Heavy- and light-chain replacements in an antibody Fv against a bacterial AHSA1-type domain

The target is the activator of Hsp90 ATPase homologue 1/2-like C-terminal domain-containing protein from Bacteria.

Target sequence: MMQADQNFTTTFSVDRTPQEAFQAITDVRGWWSQEVEGVTDQVGGEFDYHYKDVHRCRVRVTELVPGRKVAWRVLENYFDFIDDQAEWKDTEVVFEISEKEGGAEIHFTHVGLVPQYECYDVCTNAWGGYIGGSLRNLINTGTGQPNPKENGNAPEHQHAATVQRAKRSPQATDLAATGSTGV

Starting Fv (H: is the heavy chain, L: the light chain, each numbered sequentially as shown): VH: QVQLQESGPGLVKPSETLSVTCTVSGGSVGRSRIAWGWIRQPPGKGLEWIGSIFGSGSTYYNPSLKSRVTISVDTSKNQFSLKLSSVTAADTAVYYCARLHGGYDMFDGTSYYSYVRHWGQGTLVTVSS VL: DIQMTQSPSTLSASVGDSVTITCRASQSISNLLAWYQQKPGKAPKLLIYKANILQSGVPSRFSGSGSGTEFTLTISSLQPDDFATYYCQQYYSLPLTFGQGTKLEIK

Structure prediction before any mutation:
Amino acid sequence: MMQADQNFTTTFSVDRTPQEAFQAITDVRGWWSQEVEGVTDQVGGEFDYHYKDVHRCRVRVTELVPGRKVAWRVLENYFDFIDDQAEWKDTEVVFEISEKEGGAEIHFTHVGLVPQYECYDVCTNAWGGYIGGSLRNLINTGTGQPNPKENGNAPEHQHAATVQRAKRSPQATDLAATGSTGV
Amino acid sequence: QVQLQESGPGLVKPSETLSVTCTVSGGSVGRSRIAWGWIRQPPGKGLEWIGSIFGSGSTYYNPSLKSRVTISVDTSKNQFSLKLSSVTAADTAVYYCARLHGGYDMFDGTSYYSYVRHWGQGTLVTVSS
Amino acid sequence: DIQMTQSPSTLSASVGDSVTITCRASQSISNLLAWYQQKPGKAPKLLIYKANILQSGVPSRFSGSGSGTEFTLTISSLQPDDFATYYCQQYYSLPLTFGQGTKLEIK
């Protein structure tokens, strides 16, 4: 039956080596947002992510094991669409990389992101697109689909904030964001 | 956390306008991507969604009531309100304000809402001469 | 409009029983269904969303299942606090619509 605590996780395979996957994961500007500010590739490094006035967070890189693991802690978070801003605070984002025949397997876990949180549906859909889509493409092809810089070519999505969308289908944990094109 | 309290006249004459205000605490009605709703329940009967409003001011109304309904926000008072014009006895009901579960799609920029996360206590409005 | 039909309209049961309430949609709504509990004189309270996910603080004796057009709410080992009226609600499309309610009464 419905369970209280289940961290969001997703797993995918790539046609590249564990070291290539590791390098791509640490290149956060290549798959999440072109406007990420700070240090993404050193333990103790901190970086800021934002997407318009919708989402802002500050993240610390807590662990880097070349070709094996990347881990982050969320230090601060704001979502414009929820009430409880503590839902992401002090959660952990973990990428685990293993060698598989023909390439590598990436196991993504957001420790503390659970179905009971108000943000869960939005976050799991977004991670599906960024992790299962953009990051996977960055690893396999060298090109991801991070959020673009806002002041250049952004803006088509700014006008949709008023559109109601009652019929959005729920996202399965291992689906790439099928309702999303990335960026 | 988020709390909702309805207020307004409990008695309205036929053909006049029913008005109910919802005061919000523990959250902000001005956040453009959060949706607020009105739902009513005639005595002894079921629930009917009247309409919803995002903090941005965008509204969506039940077609059965659309010609008579106005929903608005007042960010300075942290309130949102319902007006229902040309009322009859059939509009006698408990009126609930609601904070709707919603979200945002990061990829197409769509804001949306769905089920009710928080209900107000409800206020009975009786339409009687 | 998507019509939501609940059955039965009234259900009598004893403390300790298990009961099932059904909700049928006039067209597929995927799993975009919520269940509410309402006691006399009180506002409804969210129990379940996405057909089978319990809201925080809801006892595990409540469970939901179904997808498409057929959905169930099951309450195992009924407690005195569970005697109330239950409503389903679809949120697949506007207008948002509710079932007509199922009153669960003490036998």

No lab measurement stands behind anything below: the structures are computed, and each effect is called from how a structure prediction model rates the interface.

1. The first mutant carries H:M106F, in the long CDR-H3 loop. It ranks better than the starting design and becomes the running best. H:Met106 lies against target Tyr51 and Val54, and its backbone hydrogen-bonds to Tyr51. H:Phe106 gives up that hydrogen bond but keeps both neighbours and adds target His55, Phe79, Phe81, Val122 and Ala126. A likely reason is that a flat aromatic ring suits this largely greasy, aromatic patch better than a flexible thioether chain.

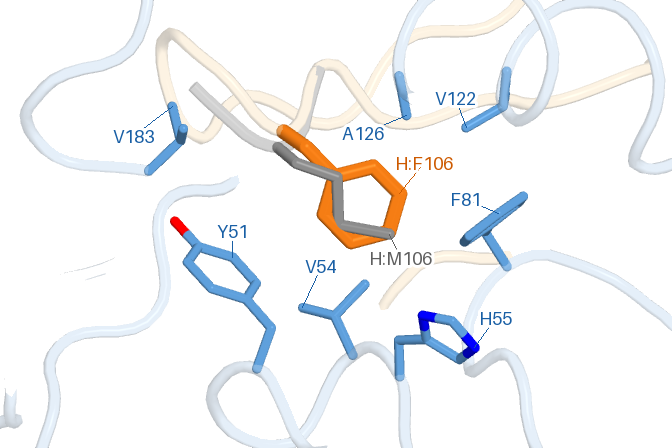
H:M106F in close-up, with the old side chain in gray, the new one in orange and target residues including Tyr51, Val54, Phe81 and Val122 in blue. In every panel, a dashed line is a polar contact in that particular model; only those that persist from model to model count as bonds in the text.

2. Next come two replacements together, H:Y112K in CDR-H3 and L:S93D in CDR-L3. Predicted binding is weaker than for the running best, which carries on unchanged. H:Tyr112 rests on target Thr162, while H:Lys112 has no lasting contact with the target. Position L:93 touches nothing on the target before or after. The pose also moves, and H:Tyr60 and H:Tyr113 lose their contacts with target Ala161. Lysine has no ring to replace tyrosine's packing, which may explain part of the drop, but the pair was not separated.

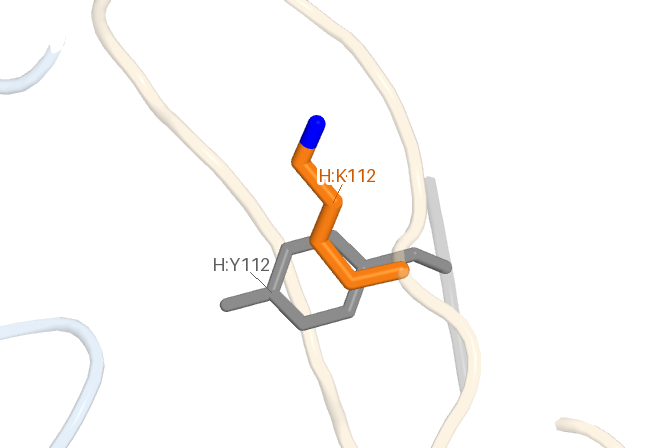
H:Y112K in close-up, with the old binder laid onto the new pose and no target residue close enough to be drawn.

3. H:S111P is a single replacement, also in CDR-H3. The calculation strongly disfavors it, so the running best stays. H:Ser111 makes only light contact with target Gln158, His159 and Ala160. With proline there, the model no longer settles on a binding pose, so no new contacts can be read. Proline restricts the backbone, and the loop probably cannot keep the shape it had with serine.

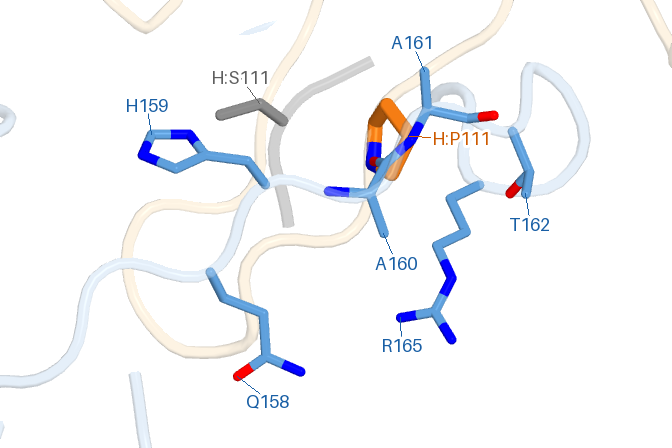
H:S111P in close-up, laid onto the earlier design's pose, near target Gln158, His159, Ala160 and Arg165.

4. This mutant pairs H:F107L in CDR-H3 with L:L96A in CDR-L3. It comes out far behind the running best in the prediction and is dropped. H:Phe107 sits against target Ala126, Gly129 and Tyr130; H:Leu107 ends up elsewhere, just grazing target Thr178 and Ser180. L:96 has no steady target contact in either version. As the pose shifts, H:Tyr104 and H:Phe106 both come away from target Phe81. Leucine lacks the aromatic face that phenylalanine offers to Tyr130, a plausible contributor, though the light-chain change cannot be excluded.

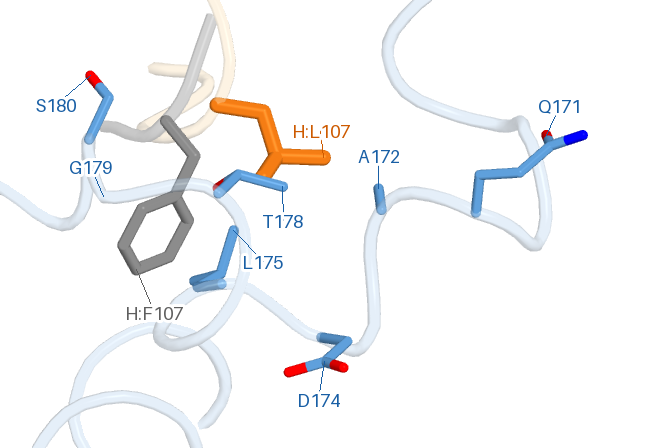
H:F107L in close-up, with target residues including Gln171, Leu175, Thr178 and Ser180.

5. H:R99N changes the arginine near the start of CDR-H3. The modelled interaction gets much weaker, and the running best is kept. H:Arg99 forms salt bridges with target Asp83 and Glu118, whereas H:Asn99 has no steady contact at all. The pose shifts too, costing H:Tyr60 its hydrogen bond to the backbone of target His159. Asparagine is shorter and uncharged, so it probably cannot satisfy two acidic residues.

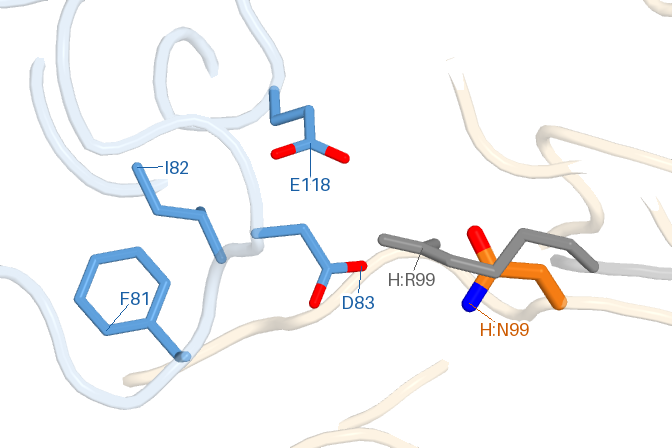
H:R99N in close-up, with target Phe81, Ile82, Asp83 and Glu118.

6. Here H:Y104M in CDR-H3 is combined with L:L32Y in CDR-L1. The mutant ranks far worse than the running best and goes no further. Before the change, H:Tyr104 lies against target Tyr51, Val54 and Phe81, and L:Leu32 only brushes Val163. Afterwards the model offers no pose it trusts, so the contacts cannot show which replacement matters more. Losing an aromatic ring among aromatic neighbours is one possible cause.

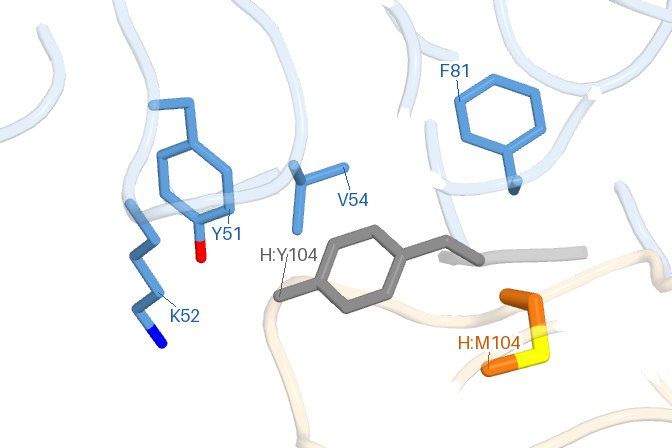
H:Y104M in close-up, with target Tyr51, Lys52, Val54 and Phe81.

7. Two CDR-H3 positions change at once: H:F106L and H:S111T. Predicted binding falls a long way, leaving the running best in place. H:Phe106 is the residue with the broad contact from target Tyr51 to Ala126, and H:Ser111 sits lightly by Gln158, His159 and Ala160. The new model has no reliable placement for either residue. Leucine is greasy but not aromatic, and threonine is bulkier than serine; either could hurt, and this mutant does not say which.

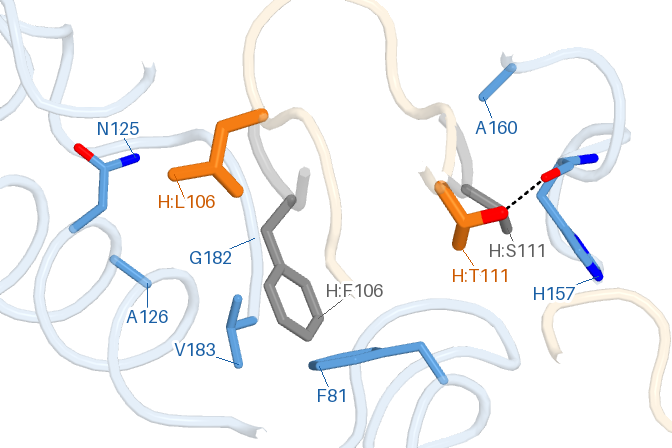
H:F106L in close-up, with target residues including Phe81, Asn125, Ala126 and Val183.

8. H:S32R puts an arginine into CDR-H1. It is favored by the calculation and is the new running best. H:Ser32 hardly meets target Asp80 and His159, while H:Arg32 forms a salt bridge with target Glu156 and a backbone hydrogen bond to Gln158. H:Tyr60 and H:Tyr113 lose their packing on target Ala161, evidently an affordable price. The probable gain is a positive charge placed beside an acidic stretch of the target.

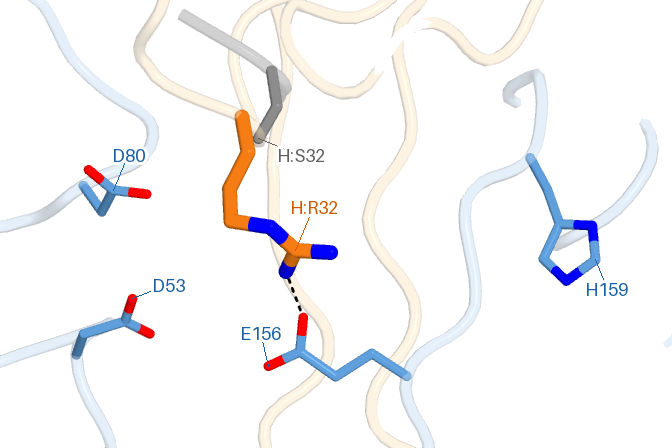
H:S32R in close-up, with target Asp53, Asp80, Glu156 and His159.

9. The next mutant joins H:R31N in CDR-H1 to H:S111A in CDR-H3. It falls far behind in the prediction, and the running best stands. The side chain of H:Arg31 hydrogen-bonds to the backbone of target Phe79, Asp80 and Ile82; H:Ser111 pairs backbone to backbone with His157 and His159 and rests on Gln158. With both replaced, the model finds no dependable pose. Asparagine is shorter than arginine and carries no charge, so lost reach near the acidic residues is a fair guess, but the effects of the two changes remain tangled.

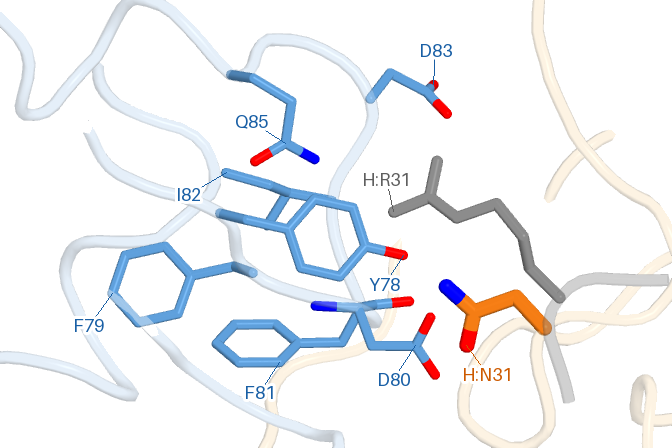
H:R31N in close-up, laid onto the earlier design's pose, with target residues including Phe79, Asp80, Ile82 and Asp83.

10. H:R33Y in CDR-H1 arrives with L:K50S in CDR-L2. The pair ranks better and becomes the running best. H:Arg33 has salt bridges with target Asp53, Asp80 and Glu156 and packs on Val54. H:Tyr33 instead hydrogen-bonds to Asp53, adds a backbone hydrogen bond to Asp80, and lies against Asp53, Val54, Asp80 and Phe81. L:Lys50 loses its salt bridge with target Asp121, as L:Ser50 reaches nothing. In the shifted pose H:Arg31 gains a hydrogen bond to target Tyr78, while H:Arg32 gives up Glu156. Tyrosine can both pack and hydrogen-bond, which may suit this mixed patch, but the gain belongs to the pair.

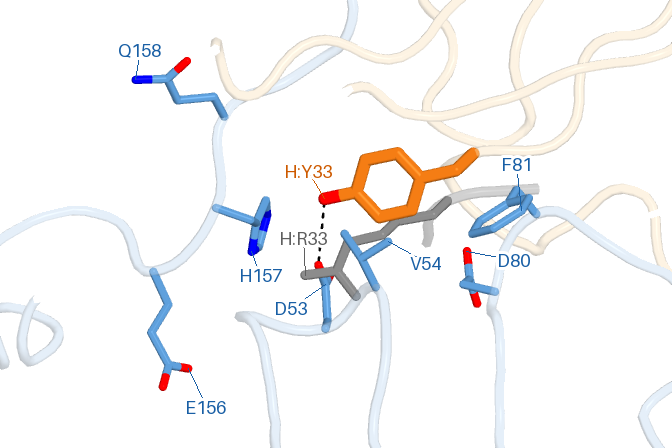
H:R33Y in close-up, with target residues including Asp53, Val54, Asp80 and Phe81.

11. H:F106L is now tried alone on the newer background. It ranks worse, and the running best holds. H:Phe106 touches target Tyr51, Val54, His55, Phe81, Val122 and Tyr130; H:Leu106 turns to Ala126, Gly182 and Val183 instead. H:Tyr104 also loses its packing on Phe81. Leucine is still hydrophobic, so the missing ring is the likeliest loss.

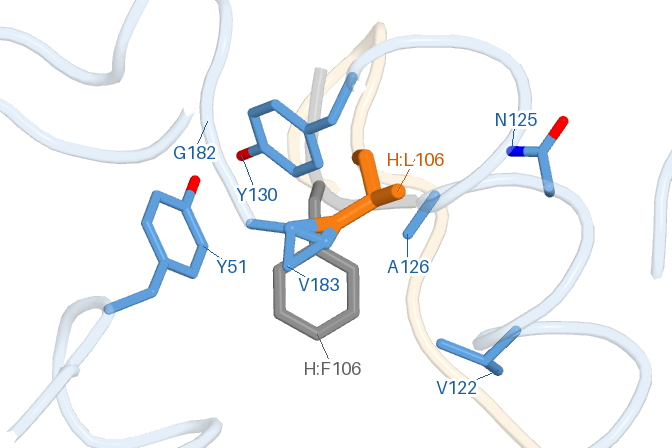
H:F106L in close-up, with target residues including Tyr51, Val122, Ala126 and Val183.

12. This mutant has H:S58Q in CDR-H2 and H:H101Y in CDR-H3. The modelled interaction becomes far weaker, so neither replacement is kept. H:Ser58 hydrogen-bonds to target His159 and H:Gln58 does not. H:His101 packs on Glu118 and hydrogen-bonds to Asp121; H:Tyr101 stays with Glu118 but loses Asp121. The pose shifts, and H:Ser56 also loses His159. Glutamine's extra length may disturb a snug contact, yet the two changes cannot be told apart.

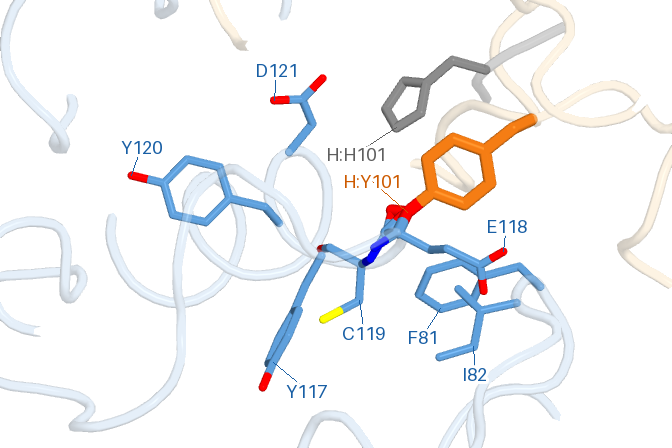
H:H101Y in close-up, with target residues including Ile82, Glu118, Tyr120 and Asp121.

13. L:Y91S is a lone light-chain replacement in CDR-L3. Predicted binding is far weaker, and the running best remains. L:Tyr91 rests on target Gln164, while L:Ser91 merely grazes Thr162. Across the interface, H:Arg31 loses its hydrogen bond to Tyr78 and H:His101 trades Asp121 for the backbone of Glu118. Serine is too small to fill tyrosine's space, but the lost contacts look modest for so large a drop and do not fully explain it.

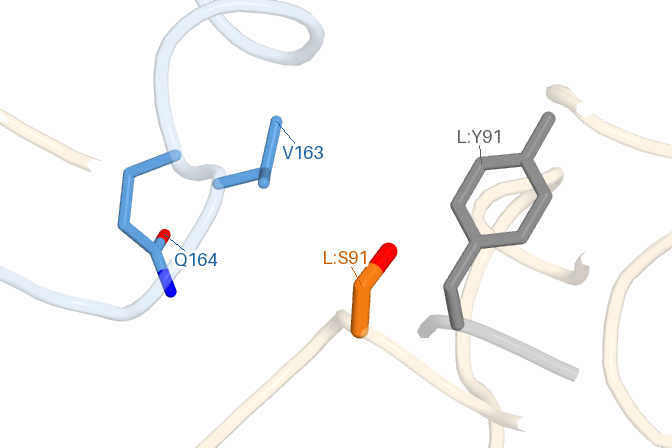
L:Y91S in close-up, with target Val163 and Gln164.

14. Last come H:Y60T in CDR-H2 and H:G109N in CDR-H3. This mutant ranks about level with the running best, so it is not carried forward. H:Tyr60 barely meets target Ala160 and Thr162, and H:Thr60 meets nothing steadily. H:Gly109 goes from faint contact to several: H:Asn109 hydrogen-bonds to Tyr51 and to the backbone of Pro155, and packs on His157. Those extra polar contacts bring no predicted gain, and the contacts do not show why.

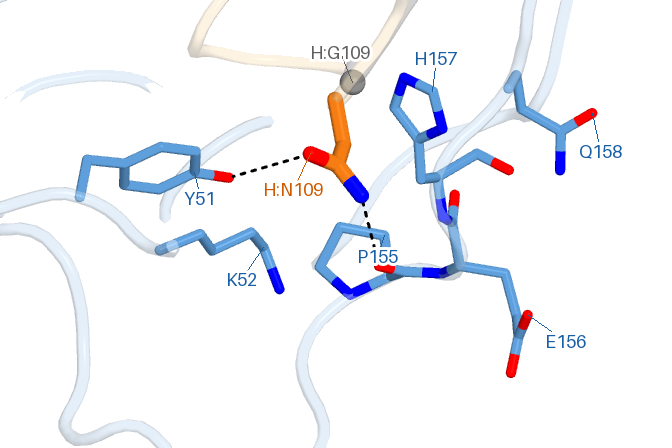
H:G109N in close-up, with target residues including Tyr51, Pro155, His157 and Gln158.

The overall best is the mutant from paragraph 10, carrying H:M106F, H:S32R, H:R33Y and L:K50S. It ranks far better than the starting design in the prediction.

Final Fv: VH: QVQLQESGPGLVKPSETLSVTCTVSGGSVGRRYIAWGWIRQPPGKGLEWIGSIFGSGSTYYNPSLKSRVTISVDTSKNQFSLKLSSVTAADTAVYYCARLHGGYDFFDGTSYYSYVRHWGQGTLVTVSS VL: DIQMTQSPSTLSASVGDSVTITCRASQSISNLLAWYQQKPGKAPKLLIYSANILQSGVPSRFSGSGSGTEFTLTISSLQPDDFATYYCQQYYSLPLTFGQGTKLEIK

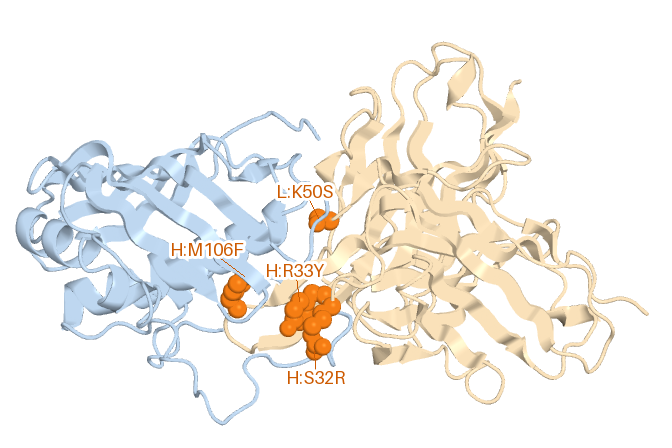
The whole final complex, with the target in pale blue, the binder in pale orange and the side chains that differ from the start as orange spheres.

What does this target want from a binder, as far as the predictions go? They favor an aromatic core in CDR-H3 facing target Tyr51, Val54, Phe81, Val122 and Tyr130. Position H:106 is the clearest case: phenylalanine ranks ahead of methionine, and leucine alone ranks behind phenylalanine. H:Tyr104 and H:Phe107 appear to want their rings too, though each was tested only alongside a light-chain change.

Around that core, the target's acidic residues call for positive charge. H:Arg99, facing Asp83 and Glu118, has the firmest support, and arginine at H:32 is favored over serine. H:Arg31 probably belongs with them, but its only replacement came with another. Charge is not the whole answer, since tyrosine at H:33 does well beside Asp53 and Asp80, in a pair with L:K50S.

At H:111, a small, flexible serine looks safest: proline alone is strongly disfavored, while threonine and alanine failed only in company. L:Tyr91 is worth keeping, and H:Tyr112, H:Ser58 and H:His101 deserve caution because their tests were paired. H:60 and H:109 look tolerant, at least when changed together. The predictions advise against trimming the aromatic rings, neutralizing H:Arg99 or stiffening the loop at H:111, and they warn that added hydrogen bonds do not guarantee a better rank.